Scientist: The target is the tRNA(fMet)-specific endonuclease VapC.

Its sequence is: MKTSGDAAFLIDTYAWVEYFIGSKRGEKVKKIIEDENNTILTPECCLAEIKGWAIRENVDFEELYSITRKVSDIRCILTRDWLDAATIRSELRKTKKGFGMMDALIIAQQKRTACKVVSGDPHFEHLKDVIFI

The starting nanobody, numbered sequentially along its chain, is: EVQLVESGGGLVQPGRSLTLSCAASGFIIIVHVMGWYRQAPGKQRELVAAISNGNTKYADSVKGRFTISRDNAKNSIYLQMNSLRPEDTALYYCAASRIRNPGDPLYWGQGTQVTVSS

Folding the sequences together gives this model.
């Protein structure tokens, strides 16, 4: 519980894709997105990854982008987020081999915005303030 | 929960037309191949028509008579069936498949009956 009765959730690429395809894991994401009391955030960097997925799957990205914009607030990446991500990645790689800069960037944004990350990416499992789907 | 809900089936005379509808919930239809299948008594389920981004496919037996369409805003697909024949009598199912595996549907509706008889 992070706000005055409302919660904020940062939905990563993994979670968005599960939501789009209607998977069982995506049902958890759907419940979070559709609760009108929740604030839904999308990291700007995840849009690039979603577009990459859409291209590979031969899906119209503009339709997915329209949906994402309707149900969430797209959050810009700040220079500070990149710098904090470098520190975060360095620390997490001590115990999480292969922890990437993009995942660290998501955590940096989560900490700056005081929200929870929604993801099924194994790199996020057991991390603080993560809804692992 | 994923749901596919068919409607529009019924009893019609040969040569008449019927439109089937399928409303999808729990997923975004453009990320899947959407299709209509049918199963006549004593026969195996067969593909009737499929639609994906930019492509449609029809069984030879229905080409020129049936038209599949998609309405993304309503998250729905349709099957316009013209010049119906007794051989079109079947339980018609809406189905969704991954684009990478279009012949192996993940989700099925419960079906709507179409009966074509004099």
């Amino acid at each position: 519980m992070k706000t005055s009765g409302d919660a904020a959730f940062l939905i990563d690429t993994y979670a968005w894709v599960e939501y789009f395809i209607g998977s069982k894991r995506g049902e958890k994401v759907k419940k979070i997105i559709e609760d009108e009391n929740n604030t839904i955030l999308t990291p700007e960097c995840c849009l690039a990854e979603i577009k990459g997925w859409a291209i590979r799957e031969n899906v119209d990205f503009e339709e997915l982008y329209s949906i994402t914009r309707k149900v969430s607030d797209i959050r810009c990446i700040l220079t500070r987020d990149w710098l904090d991500a470098a520190t975060i990645r360095s620390e997490l790689r001590k115990t999480k081999k292969g922890f990437g800069m993009m995942d660290a960037l998501i955590i940096a944004q989560q900490k700056r915005t005081a929200c929870k990350v929604v993801s099924g990416d194994p790199h996020f499992e057991h991390l603080k303030d993560v809804i692992f789907i | 929960e994923v749901q596919l809900v068919e409607s529009g089936g019924g009893l019609v005379q040969p040569g008449r037309s019927l439109t089937l509808s399928c409303a999808a919930s729990g997923f975004i239809i453009i990320v899947h191949v959407m299709g209509w299948y049918r199963q006549a008594p004593g026969k195996q389920r067969e593909l009737v028509a499929a639609i994906s981004n930019g492509n449609t496919k029809y069984a030879d037996s229905v080409k020129g008579r049936f038209t599949i369409s998609r309405d993304n805003a309503k998250n729905s697909i349709y099957l316009q069936m013209n010049s119906l024949r007794p051989e079109d009598t079947a339980l018609y199912y809406c189905a969704a498949s991954r684009i990478r595996n279009p012949g192996d549907p993940l989700y099925w509706g419960q079906g709507t009956q179409v009966t074509v008889s004099s």

Every structure and binding effect we discuss is computed, not measured. What does R98L in the binder's CDR3 do?

Colleague: The modelled interaction gets much weaker. R98 forms a salt bridge with target E57, and with leucine there the nanobody cannot be placed reliably. Losing the positive charge is a likely cause. The starting design remains the current lead.

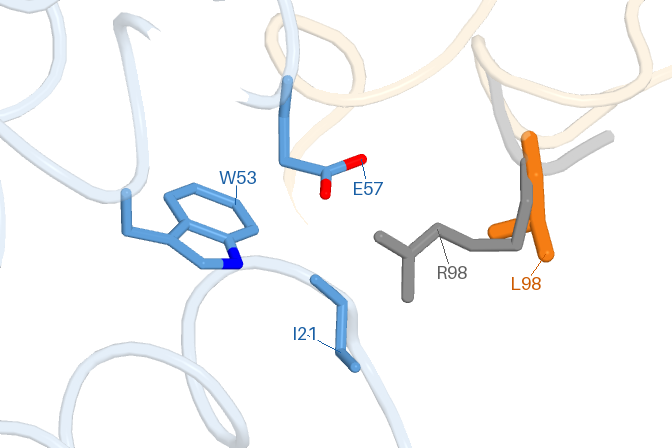
Binder mutation R98L, with the old side chain in gray, the new one in orange, and target I21, W53 and E57 in blue. The close-ups each come from a single predicted structure, whose polar contacts are dashed; the discussion ignores those that don't recur across predictions.

Scientist: What about G26R, in CDR1?

Colleague: It also greatly weakens the predicted interaction. The glycine only grazes target Y19, G22 and K30, and the mutant has no dependable binding pose. The loop may need glycine's small size or backbone freedom.

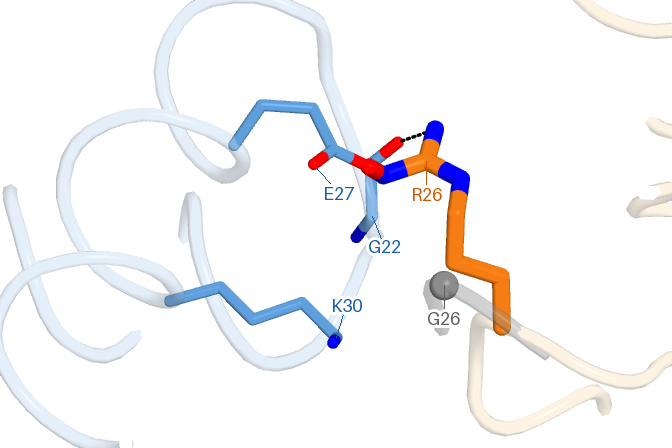
Binder mutation G26R with target G22, E27 and K30.

Scientist: And V31L, in the same loop?

Colleague: Modelled binding is far weaker. V31 nestles against target F20, I21, W53 and V59, whereas leucine yields no trustworthy complex. Both residues are hydrophobic, so this patch seems to care about size and shape too.

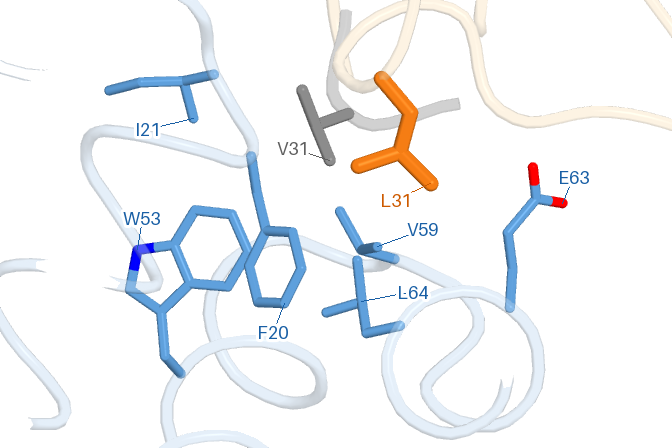
Binder mutation V31L with target F20, I21, W53 and V59.

Scientist: How does V31Y+I99T fare?

Colleague: The interaction weakens sharply in the model, and the pose is again uncertain. Tyrosine may be too large for valine's place, while the original I99 in CDR3 only brushes target E57, N58 and V59. This mutant cannot separate the two effects.

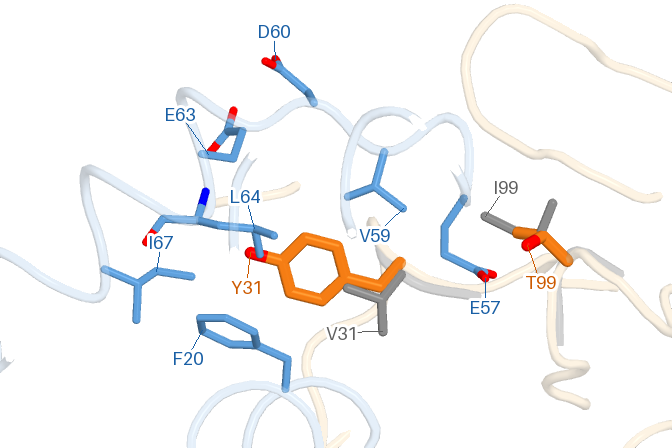
The V31Y+I99T mutant laid onto the earlier design's pose, with target residues including F20, E57 and V59.

Scientist: What happens with I99S alone?

Colleague: The modelled interaction gets stronger, making this the current lead. Serine keeps only a faint contact with target E57, and binder N53 in CDR2 gains packing against target N58. Removing a bulky hydrophobic group that makes little contact may let the neighbouring loops settle better.

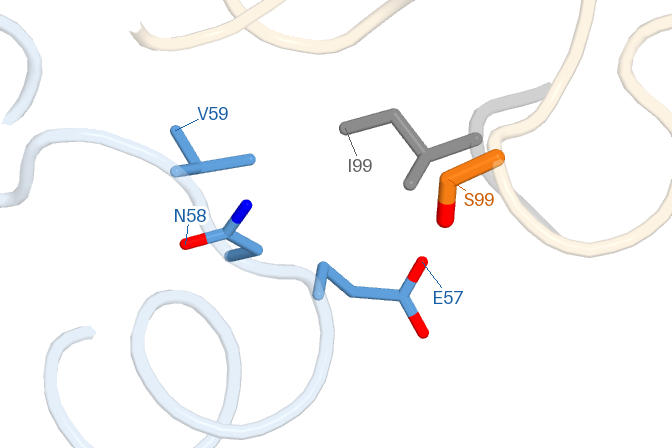
Binder mutation I99S with target E57, N58 and V59.

Scientist: On that background, what does I30V+S99P give?

Colleague: A stronger predicted interaction, so both mutations enter the current lead. In CDR1, I30 rests against target V59, E63 and L64, while valine retains only E63. Proline, like serine, just skims target E57, and binder N53 moves its packing from target N58 to D60. The contacts don't readily explain the gain. Proline might stiffen CDR3, but neither mutation can be credited alone.

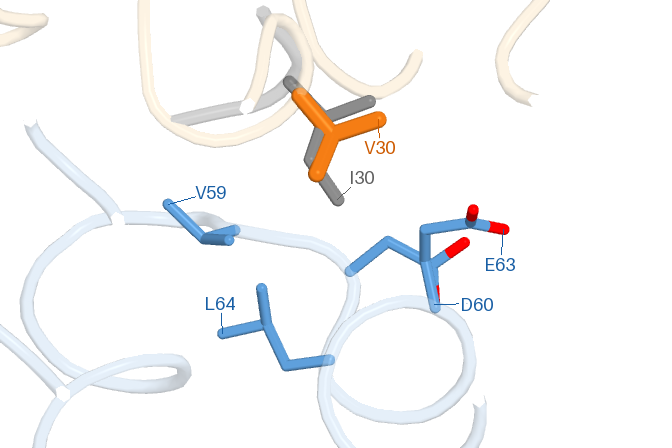
Binder mutation I30V with target V59, D60, E63 and L64.

Scientist: What about G26A+V30W?

Colleague: Predicted binding becomes much weaker, and the nanobody shifts position. A26 now meets target R112, while W30 lies against target R75 and T113, with a backbone hydrogen bond to R75. Binder F27 loses target I21, and binder I28 loses both its packing and its backbone hydrogen bond with target F20. Added bulk at either position could disfavour the original pose.

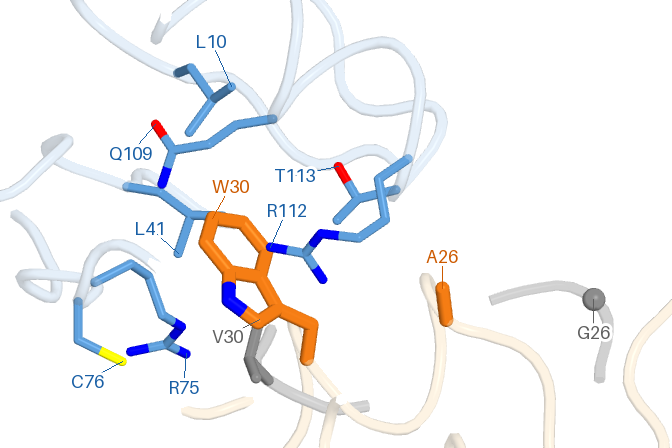
G26A+V30W, with the old binder laid onto the new pose beside target residues including R75, R112 and T113.

Scientist: How does I28F, in CDR1, compare with the current lead?

Colleague: The modelled interaction gets much stronger, and this mutant becomes the current lead. Phenylalanine keeps isoleucine's contacts with target F20 and I67, along with the backbone-to-backbone hydrogen bond to F20, and also reaches target Y19. Its broad ring probably covers this aromatic, hydrophobic surface more fully.

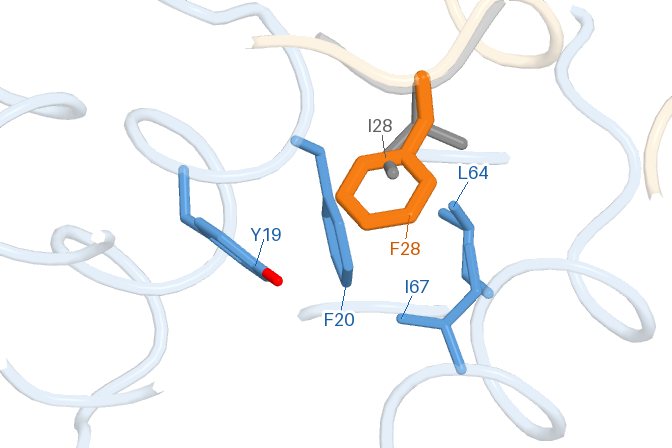
Binder mutation I28F with target Y19, F20, L64 and I67.

Scientist: And F28V at that same position?

Colleague: That makes the computed interaction far weaker. Valine preserves the backbone hydrogen bond and still touches target F20 and I67, but loses Y19. New contacts from binder V31 to target L64 and from binder N53 to target N58 apparently don't compensate, which supports the value of the ring's reach. F28 stays.

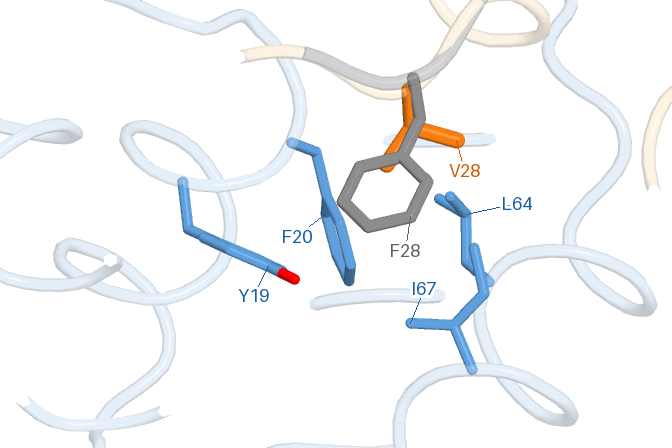
Binder mutation F28V with target Y19, F20, L64 and I67.

Scientist: What does N53S do in CDR2?

Colleague: The interaction is predicted to weaken. Asparagine sits against target D60, whereas serine makes only glancing contact with target N58 and D60. It is still polar, but may be too short to engage this target loop.

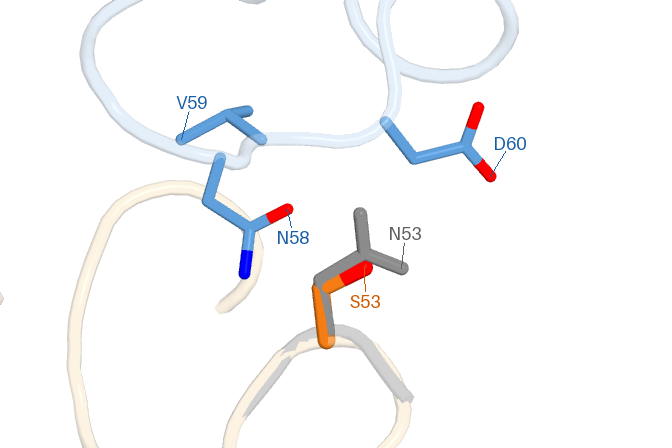
Binder mutation N53S with target N58, V59 and D60.

Scientist: How about G26H?

Colleague: Modelled binding gets weaker. Histidine presses against target K30, which glycine hardly reaches, but binder F27 loses its contact with target I21. As with arginine, a side chain here may disturb the loop, so one new contact can cost a more useful one nearby.

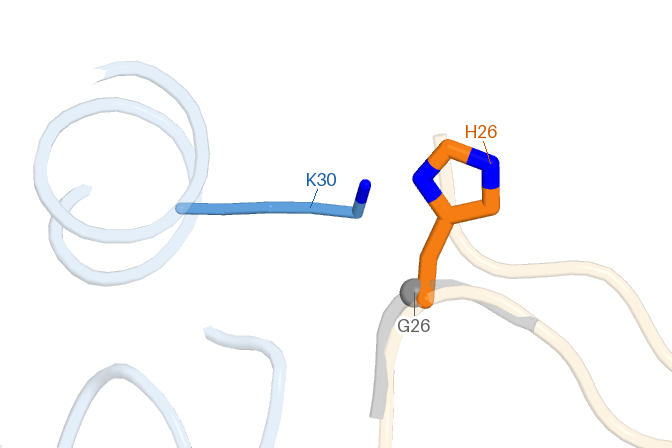
Binder mutation G26H with target K30.

Scientist: What comes of F27H+F28V?

Colleague: A much weaker predicted interaction. In the current lead, F27 leans on target I21 and F28 on target Y19, F20 and I67. With both replaced, no reliable pose emerges. F28V is already very costly alone, so histidine's share is unclear.

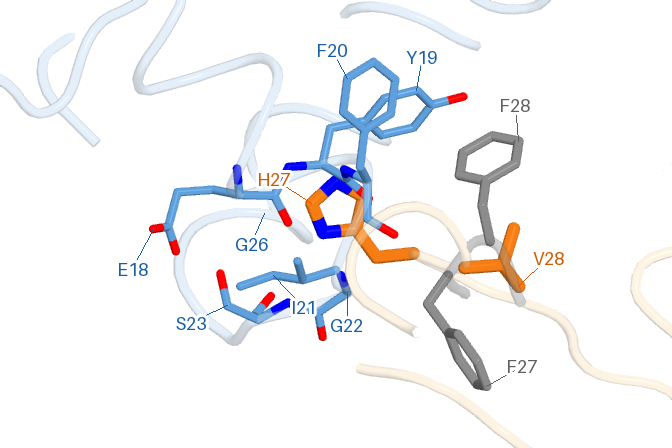
The F27H+F28V mutant laid onto the earlier design's pose, with target residues including Y19, F20, I21 and G22.

Scientist: And F27I, with F28 left in place?

Colleague: The modelled interaction weakens greatly. Isoleucine still contacts target I21 and even adds G22. However, binder framework residue V2 loses target G22, and Y107 in CDR3 loses its hydrogen bond to the backbone of target I21. The ring may help hold these other binder residues in position.

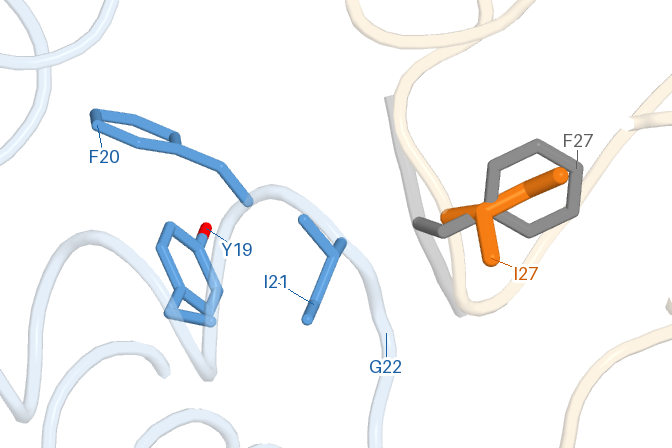
Binder mutation F27I with target Y19, F20, I21 and G22.

Scientist: What does R98L do when made in the current lead?

Colleague: Here too, predicted binding is far weaker. The salt bridge to target E57 gives way to a slight brush with target I21, and binder F27 loses its own contact with I21. Seeing this outcome in two backgrounds suggests that the charge pair matters even with F28 present.

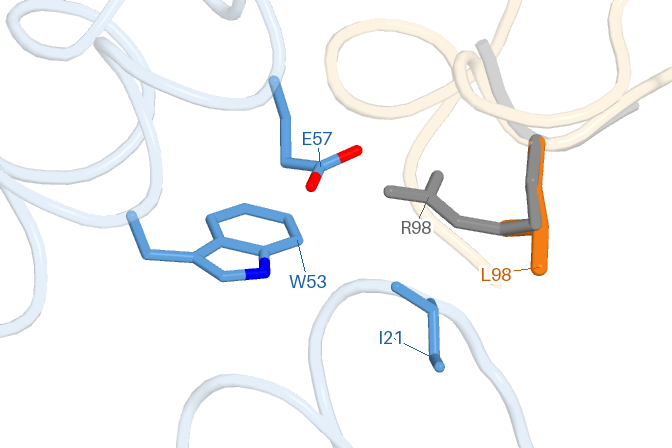
Binder mutation R98L with target I21, W53 and E57.

Scientist: What about P99M, next door?

Colleague: It weakens the computed interaction. Proline lightly touches target E57, and methionine adds only marginal contacts with target N58 and V59. Meanwhile binder R98 loses its salt bridge, and binder V2 and F27 lose target G22 and I21, respectively. Position 99 seems to act mainly by positioning other residues, with compact side chains suiting it better.

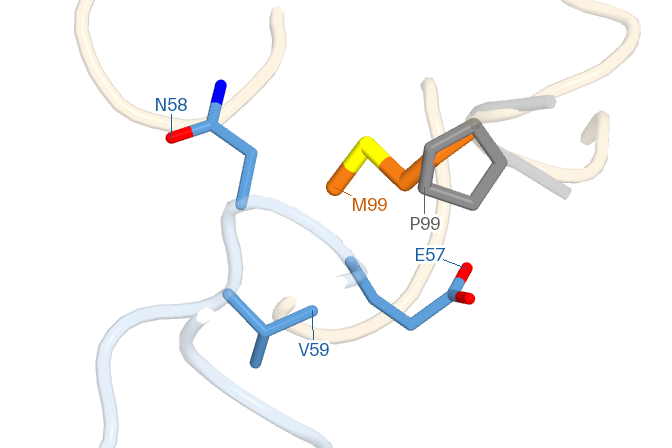
Binder mutation P99M with target E57, N58 and V59.

Scientist: And R100K, also in CDR3?

Colleague: The modelled interaction is essentially unchanged, and the current lead keeps R100. Arginine both lies against target E57 and forms a salt bridge with it. Lysine retains just the salt bridge, which suggests that charge matters more here than the extra packing.

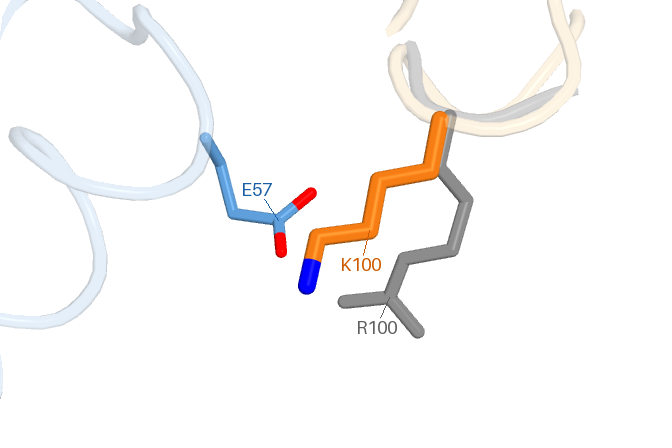
Binder mutation R100K with target E57.

Scientist: Which design ranks best overall?

Colleague: The one carrying I28F+I30V+I99P relative to the start. Its predicted interaction is much stronger than the starting design's, and its interface is modelled with confidence.

Its sequence is: EVQLVESGGGLVQPGRSLTLSCAASGFFIVVHVMGWYRQAPGKQRELVAAISNGNTKYADSVKGRFTISRDNAKNSIYLQMNSLRPEDTALYYCAASRPRNPGDPLYWGQGTQVTVSS

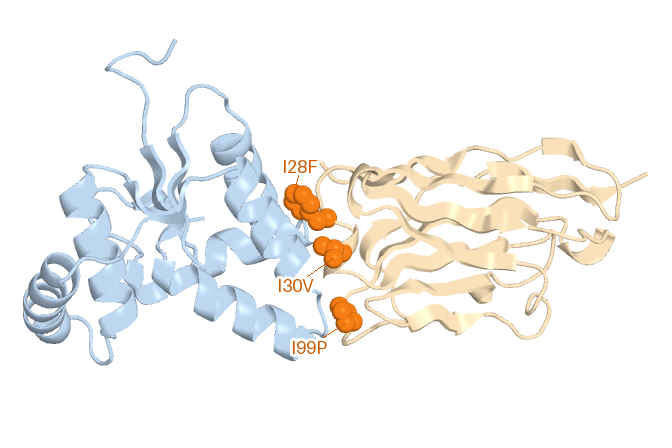
The whole final complex, with the target in pale blue, the binder in pale orange, and the side chains that differ from the start as orange spheres.

Scientist: So what does this target want from a binder?

Colleague: The predictions favour a closely fitted hydrophobic CDR1. That means phenylalanine at binder position 28 against target Y19, F20 and I67, phenylalanine at 27 against target I21, and a small valine at 31 against target F20, I21, W53 and V59. Hydrogen bonds to the target's backbone accompany this packing, from binder F28 to F20, H32 to I21, and Y107 to I21 and G22, although no mutant tests H32 or Y107.

They also favour positive charge facing target E57, with arginine at binder position 98 and either arginine or lysine at 100. Between them, a compact residue at 99 appears best, and the top design pairs proline there with valine at 30. At binder position 53, asparagine is preferred to serine beside target D60.

On the binder, the predictions argue against replacing G26 with a large residue, enlarging V31, trading the rings at 27 or 28 for branched aliphatic side chains, putting a long side chain at 99, or giving up the charge at 98.